The target was a winged helix DNA-binding domain-containing protein from a Candidatus Aenigmatarchaeota archaeon.

Target sequence: MEAWPGFDRVVHEPVKFLILESLYTQEMSFSNLLHSLQKSMKNLSSGNLAGHLRYLERAGYINSRRWFEGRKPSVRYTISELGKRKFEEYVSGRSLDLKNRFA

Starting nanobody, numbered sequentially along the chain: DVQLVESGGGLVQPGGSLRLSCAASESIFRIFLFAWYRQGPGEQRELVAVITNKGKTDYADSVKGRFTISRDNAKNMVYLLMSNLRPEDTAVYYCNRGFFLPWGQGTQVTVSS

This is the structural model for those sequences.
Amino acid sequence: MEAWPGFDRVVHEPVKFLILESLYTQEMSFSNLLHSLQKSMKNLSSGNLAGHLRYLERAGYINSRRWFEGRKPSVRYTISELGKRKFEEYVSGRSLDLKNRFA
Amino acid sequence: DVQLVESGGGLVQPGGSLRLSCAASESIFRIFLFAWYRQGPGEQRELVAVITNKGKTDYADSVKGRFTISRDNAKNMVYLLMSNLRPEDTAVYYCNRGFFLPWGQGTQVTVSS
């Protein structure tokens, strides 16, 4: 059974969970995210990561800021207030469920 | 990359005490609940103690009054103080927080005369 208070289908997806966890306290570049997540998910491609980031941005869970350093495009991702709240509720709700297993 | 490393196990006589440590490399340690589990010889892994992100605790009936779970958010540490140890407490002890985190190697606690 996977439903609990604060359950969120977006946060429940493993790659999206790890993205939100990584961005929870810090801004990150695409390459830093890719390398960080590949430590846990060795087969994660850049295209797959880009798809997850696009989804999260369109859903309002993360923001990006983009600029050029000379001719080189740069991007940084941050978790939005919505994304942060959804992540916290998901994790906190699961924690209450685990605690009740003693009851 | 998140990793939990258990330590502090050893051989101890019945009635003795040990403090287990769990070092986390996790950057957002403070928002997670952490738990200690144990697995005895030929047994399934069982939940022993839990501590919420706000510091509330709960315990399996078999260890209530003898074990104390605690956390130090500044050091990213979780502890299990085990007192009045019994032979049935012999097990490999693991800490975990769930959410796709693999199990560590654990730390062996052996209680025998």

All structures and binding outcomes described here came from computational prediction, not measurement.

## Mutant 1: F32G/Y59D

In the starting nanobody, Phe32 of CDR1 rested against the target's Phe17 and Val91, while Tyr59 of CDR2 only grazed the target's Phe102. As far as predicted binding went, F32G/Y59D was highly detrimental, and the starting design remained the current lead.

The mutant could not be placed reliably on the target. Glycine has no side chain to cover a hydrophobic patch, so losing the ring at 32 was a plausible cause, although the new charge at 59 may have contributed.

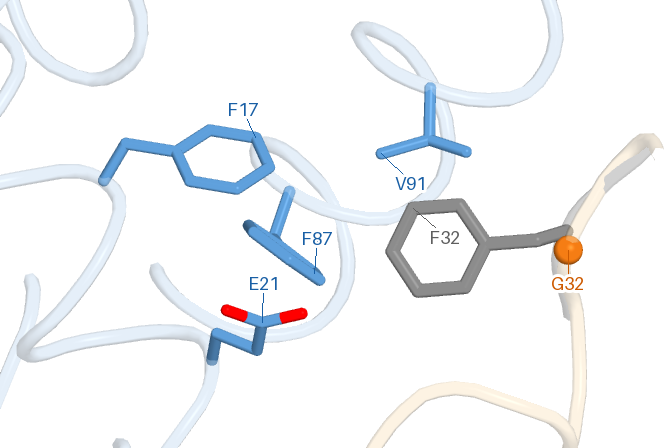
F32G overlaid on the earlier pose near target Phe17, Glu21, Phe87 and Val91, with the old side chain gray, the new residue orange and the target's residues blue. Dashes in these pictures mark polar contacts in a single prediction; the text goes by what most predictions agree on, which may be fewer bonds.

## Mutant 2: I28S/L33F/D58Y/Y59I

In CDR1, Ile28 lay against the target's Glu21, Tyr24 and Phe87, and Leu33 against its Ser95. In CDR2, Asp58 contacted the target's Phe102, which Tyr59 brushed. With these four swaps made, binding was predicted to be far poorer, and none was kept.

No dependable complex emerged. Serine would cover less of the target's aromatic surface than isoleucine, and larger rings at 33 and 58 might have crowded the interface, but the effects could not be separated.

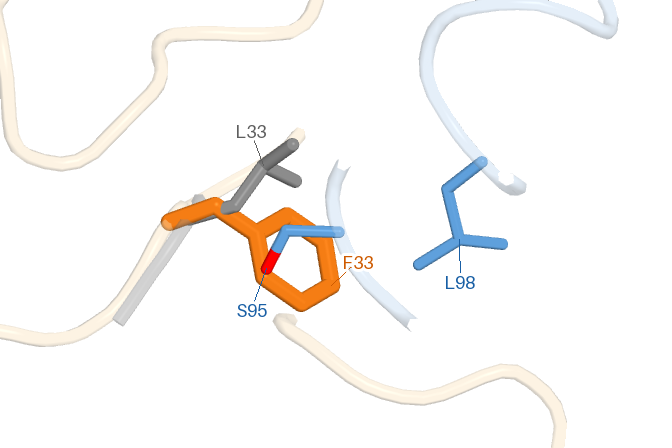
L33F overlaid on the earlier pose beside target Ser95 and Leu98.

## Mutant 3: F32D/V50G

Phe32 covered the target's Phe17 and Val91, and Val50 of CDR2 sat against its Lys99 and Phe102. The F32D/V50G mutant showed a large drop in predicted affinity and was discarded.

Its position on the target was uncertain. Both swaps removed hydrophobic surface, and aspartate at 32 would also have brought a negative charge near the target's Glu21. Either swap could have been responsible.

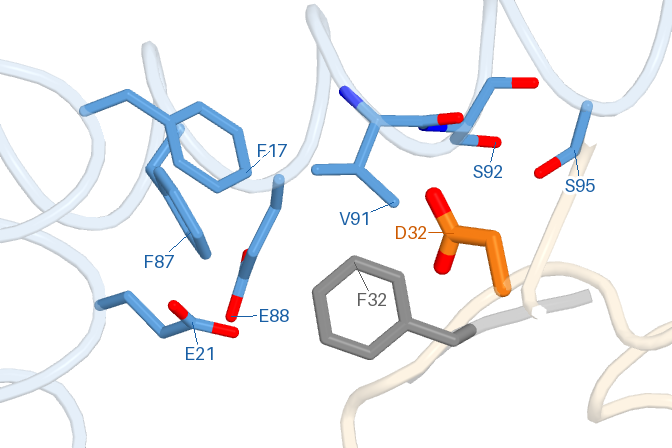
F32D overlaid on the earlier pose among target residues including Phe17, Glu21, Phe87 and Val91.

## Mutant 4: T52D/K56S/Y59W/F99E

Three CDR2 residues made only glancing contact: Thr52 and Lys56 with the target's Lys99, and Tyr59 with its Phe102. Phe99 of CDR3 nestled against the target's Phe17, Tyr90, Val91 and Arg94. When these swaps were modeled together, the complex was stabilized, and the mutant became the current lead.

Glu99 formed salt bridges with the target's Arg94 and Arg101, and the backbone of the binder's Gly98 hydrogen-bonded to that same Arg94. The binder's Phe100 left target Pro14 and reached Tyr90, taking over part of the surface vacated by Phe99. Asp52, Ser56 and Trp59 stayed at the fringe. Better charge matching was a likely explanation, since the binder gained acids and lost a lysine opposite a basic stretch of helix, but no single swap could be credited.

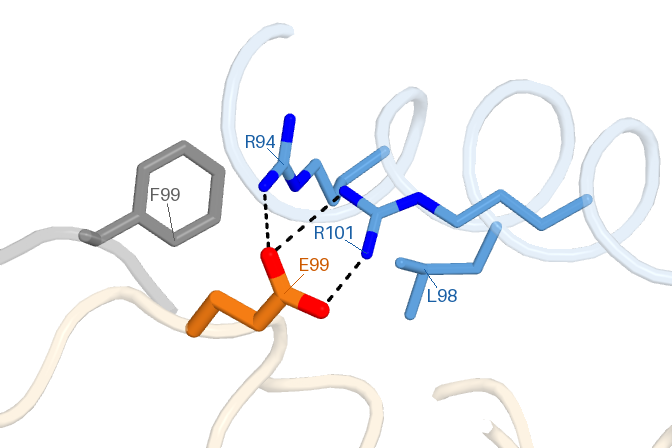
F99E with target Arg94, Leu98 and Arg101, the old binder overlaid on the new pose.

## Mutant 5: A35I/F100A

Ala35 of CDR1 just reached the target's Leu98, while Phe100 of CDR3 was set against its Phe17, Tyr90, Val91 and Arg94. Introduced into the current lead, A35I/F100A impaired predicted binding and was not carried forward.

Ile35 made firmer contact with target Leu98, but Ala100 only skimmed Phe17 and Arg94. Other contacts shifted, with the binder's Ile31 losing target Phe87 and its Asp1 gaining a salt bridge to target Lys39. A methyl group cannot fill the space of a phenyl ring, and that loss probably outweighed the gains, though neither swap was tested alone.

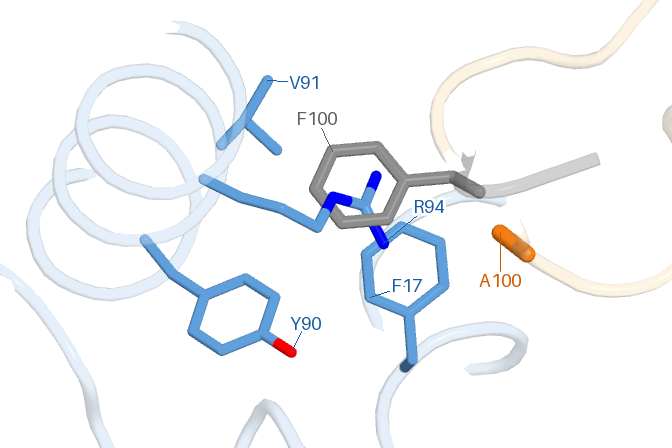
F100A with target Phe17, Tyr90, Val91 and Arg94.

## Mutant 6: F29L/F32Y

Phe29 of CDR1 had no steady contact with the target, and Phe32 now leaned on the target's Phe87 and Val91. For predicted binding, F29L/F32Y was beneficial, and both swaps entered the current lead.

Tyr32 kept the contact with target Val91 and added a hydrogen bond to Glu21, while Leu29 still had no steady partner. The binder's Asp1 also gained hydrogen bonds to target Ser36 and Ser40. Tyrosine seemed suited to this boundary between nonpolar and acidic surface, offering a ring to one and a hydroxyl to the other, although a contribution from Leu29 could not be excluded.

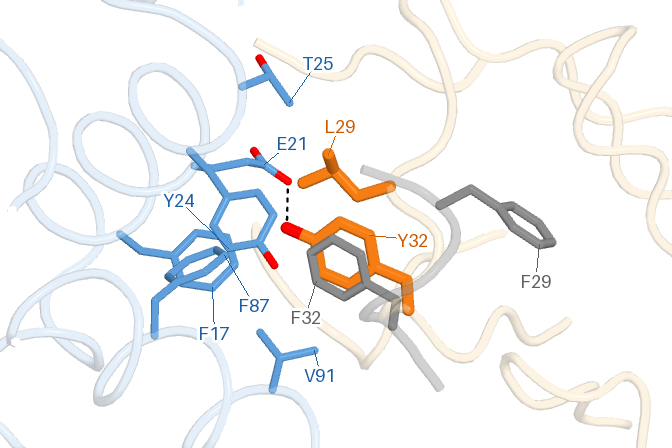
F32Y and F29L near target residues including Glu21, Tyr24, Phe87 and Val91.

## Mutant 7: L101I

Leu101 of CDR3 touched the target's Pro14. With isoleucine in its place, binding was predicted to be better, and the mutant became the current lead.

Ile101 retained target Pro14 and also reached Leu18 and Met41. The two side chains are the same size, but isoleucine branches closer to the backbone, so the gain probably came from a shape better matched to this hydrophobic patch.

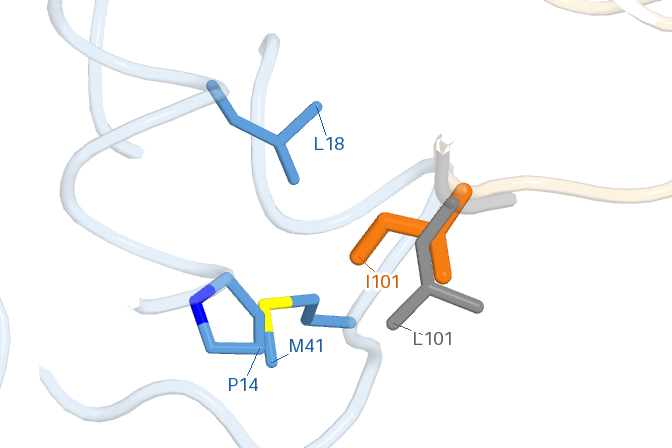
L101I with target Pro14, Leu18 and Met41.

## Mutant 8: E99D

The binder's Glu99 formed salt bridges with the target's Arg94 and Arg101 and lay along its Leu98. E99D was predicted to be an affinity-enhancing change and was carried into the current lead.

Asp99 kept the bridge to target Arg94 and the contact with Leu98, but lost Arg101. The contacts therefore did not explain the gain. One possibility was that the shorter side chain gave up less flexibility on binding.

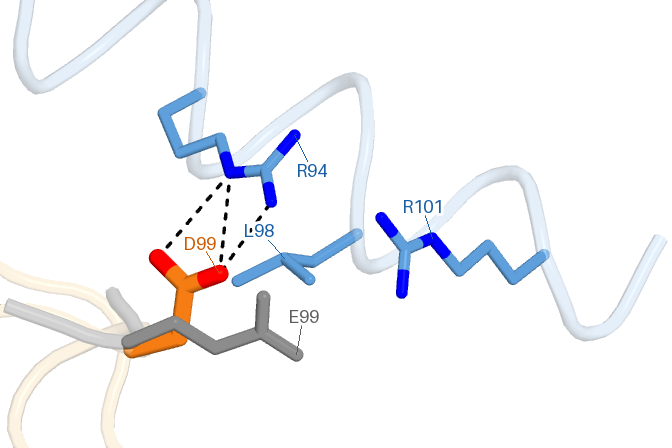
E99D with target Arg94, Leu98 and Arg101.

## Mutant 9: L33I

Leu33 of CDR1 sat against the target's Ser95. When L33I was modeled, the complex was destabilized, so leucine was retained.

Ile33 touched both Ser92 and Ser95 of the target, but the binder's Phe100 lost target Val91 and its Ile101 lost target Pro14. Branching near the backbone may have shifted the nanobody enough to loosen CDR3. The same exchange that was favored at 101 was thus disfavored at 33.

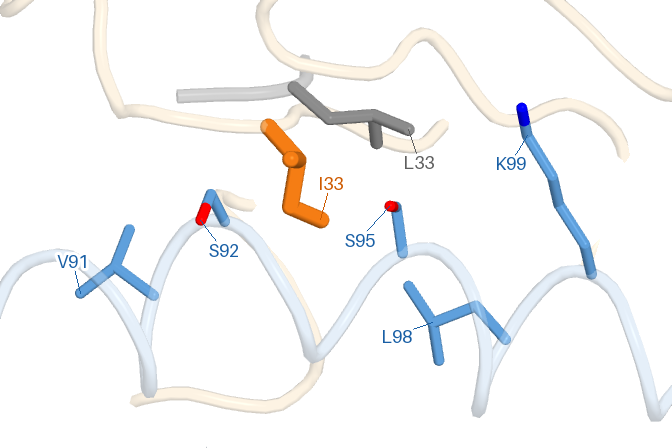
L33I with nearby target residues including Ser92, Ser95 and Leu98.

## Mutant 10: L29D

In the current lead, Leu29 lightly brushed the target's Glu21, Tyr24 and Thr25. L29D severely impaired predicted binding and was dropped.

No trustworthy binding arrangement was found. Phenylalanine and leucine had both been tolerated here with little contact, so lost packing seemed an insufficient explanation. Repulsion from the target's Glu21, or a change in the shape of CDR1, was more plausible.

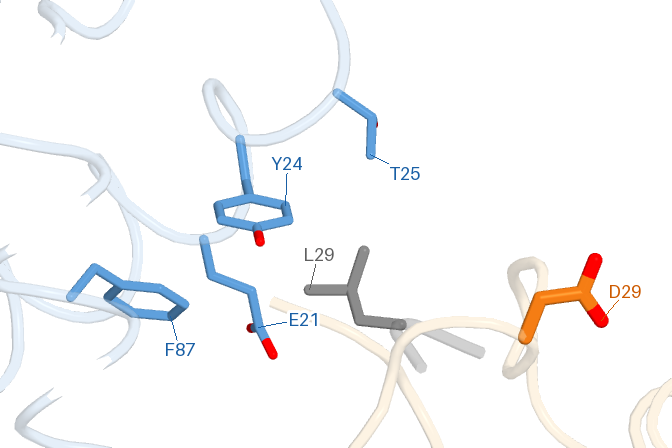
L29D overlaid on the earlier pose near target Glu21, Tyr24, Thr25 and Phe87.

## Mutant 11: L33F

Leu33, lying against the target's Ser95, was now replaced by phenylalanine with no accompanying swap. This was detrimental to predicted binding, and the current lead was unchanged.

Phe33 reached the target's Ser95, Leu96 and Lys99, so the broader contact did not account for the decline. With isoleucine also disfavored, the position appeared to prefer the particular shape of leucine.

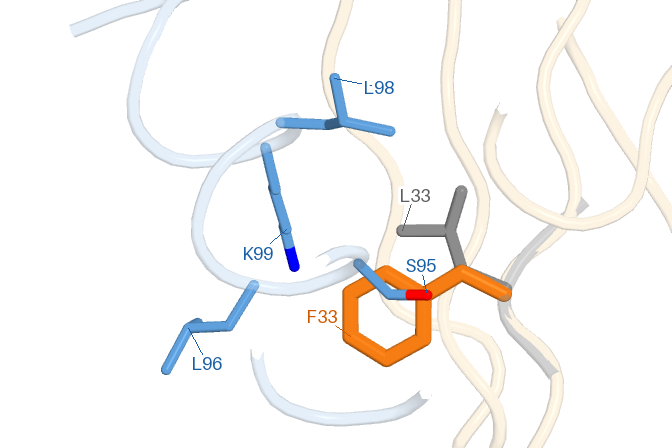
L33F with target Ser95, Leu96, Leu98 and Lys99.

## Mutant 12: W59Y/G98L/D99G/I101L

Trp59 grazed the target's Phe102, and Gly98 its Leu98. Asp99 paired with target Arg94 and touched Leu98, while Ile101 rested on target Pro14 and Leu18. With all four swapped, binding was expected to be much poorer, and the mutant was set aside.

Tyr59 and the binder's new Leu98 made only light contact. Gly99 could form no salt bridge, Leu101 had no steady partner, and Phe100 lost the target's Tyr90. The combined loss of charge pairing and hydrophobic contact in CDR3 was the likely cause.

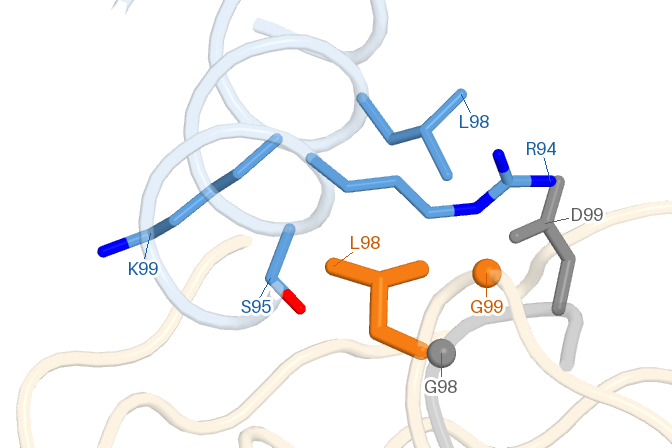
G98L and D99G with target Arg94, Ser95, Leu98 and Lys99.

## Mutant 13: D52Y/S56N/R97Y/I101V

By this stage, Asp52 formed a salt bridge and Ser56 a hydrogen bond with the target's Lys99. In CDR3, Arg97 paired with target Glu21, and Ile101 met target Pro14 and Leu18. The fourfold mutant had greatly reduced predicted affinity and was not kept.

It settled into no reliable orientation. The tyrosines removed charges that had complemented the target, and valine offered less hydrophobic reach than isoleucine, but the share of each swap was unknown.

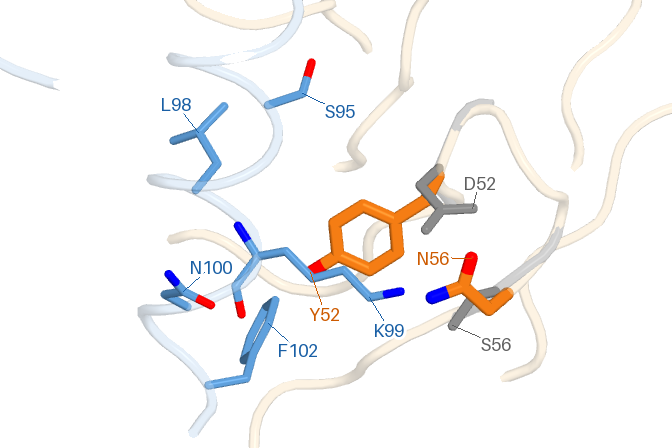
D52Y and S56N overlaid on the earlier pose near target residues including Ser95, Lys99 and Phe102.

## Mutant 14: D99G

Asp99 bridged to the target's Arg94 and lay against its Leu98. When D99G was modeled alone, the complex was strongly destabilized, and aspartate stayed.

Gly99 made only faint contact with target Arg94, and a backbone hydrogen bond from the binder's Gly98 to that arginine did not compensate. This supported an important role for the acid, although consecutive glycines may also have made CDR3 too flexible. The swap could explain much of the loss in mutant 12.

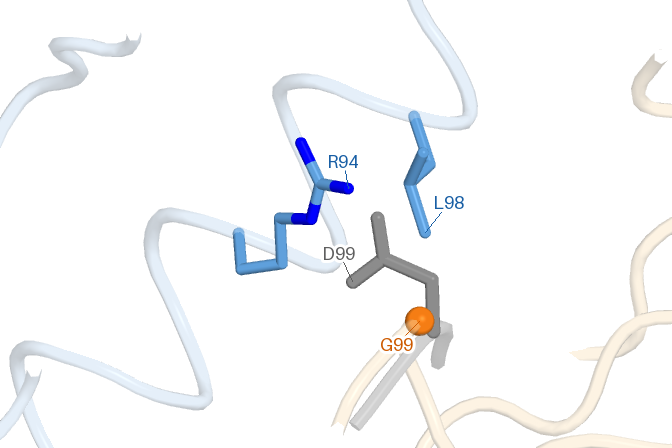
D99G with target Arg94 and Leu98.

## Mutant 15: Y32H

Tyr32 hydrogen-bonded to the target's Glu21 and rested on its Val91. Introducing Y32H sharply impaired predicted binding, so tyrosine was retained.

The complex could not be modeled with confidence. Histidine is shorter and more polar, and probably could not both reach the glutamate and cover the valine. Together with the phenylalanine, glycine and aspartate versions, this suggested a need for a large, mostly nonpolar ring.

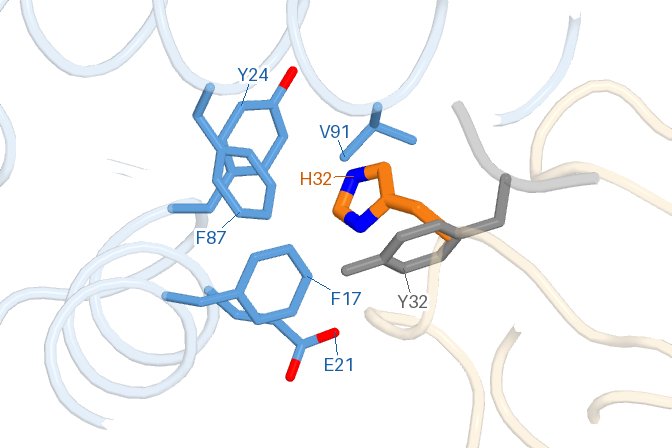
Y32H with target Phe17, Glu21, Tyr24, Phe87 and Val91.

## Mutant 16: D58I/R97Y

Asp58 contacted the target's Phe102, and Arg97 formed a salt bridge with its Glu21. In terms of predicted binding, D58I/R97Y was strongly detrimental and was discarded.

No well-defined complex resulted. Both mutants carrying R97Y fared very poorly, which pointed toward the lost salt bridge. That swap was never tested alone, however, and both mutants that replaced Asp58 fared very poorly too.

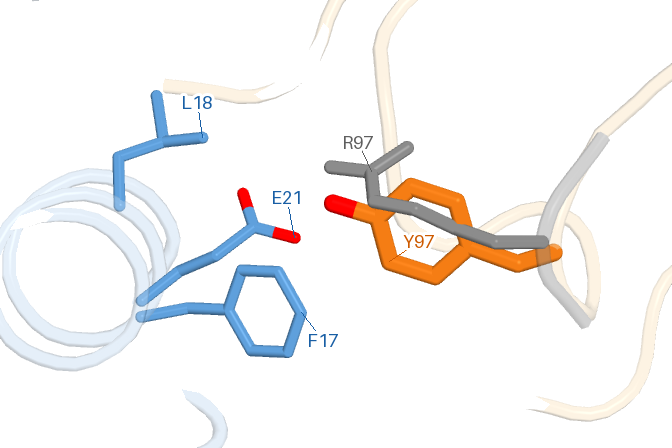
R97Y overlaid on the earlier pose near target Phe17, Leu18 and Glu21.

## What the predictions favored

The best design was mutant 8, which carried F29L/F32Y/T52D/K56S/Y59W/F99D/L101I relative to the start. It had a confidently modeled interface and far better predicted binding than the starting nanobody.

Final sequence: DVQLVESGGGLVQPGGSLRLSCAASESILRIYLFAWYRQGPGEQRELVAVIDNKGSTDWADSVKGRFTISRDNAKNMVYLLMSNLRPEDTAVYYCNRGDFIPWGQGTQVTVSS

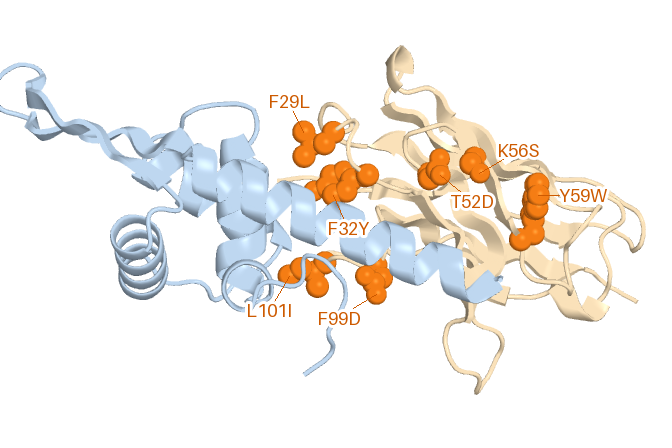
The final complex, with the target pale blue, the binder pale orange and the side chains that differ from the start shown as orange spheres.

The predictions favored a hydrophobic center flanked by matched charges. In the center, the binder's Phe100 supplied a large ring for target Phe17, Tyr90 and Val91, and Ile31 covered target Tyr24 and Phe87. Tyrosine at 32 served both target Val91 and Glu21. Shape mattered among the aliphatic residues, with isoleucine preferred at 101, facing target Pro14 and Leu18, and leucine at 33, facing target Ser95.

Around this center, the favored binder offered a short acid at 99 to target Arg94, Arg97 to target Glu21, and Asp52 and Ser56 to target Lys99. At the edges, its Leu47, Val50 and Asp58 met target Phe102, and its N-terminus hydrogen-bonded to target Ser36 and Ser40.

Single swaps argued against an acid at binder position 29, histidine at 32, isoleucine or phenylalanine at 33, and glycine at 99. Combined swaps suggested, less firmly, avoiding small residues at 32 and 100 and preserving Arg97 and the acids of CDR2.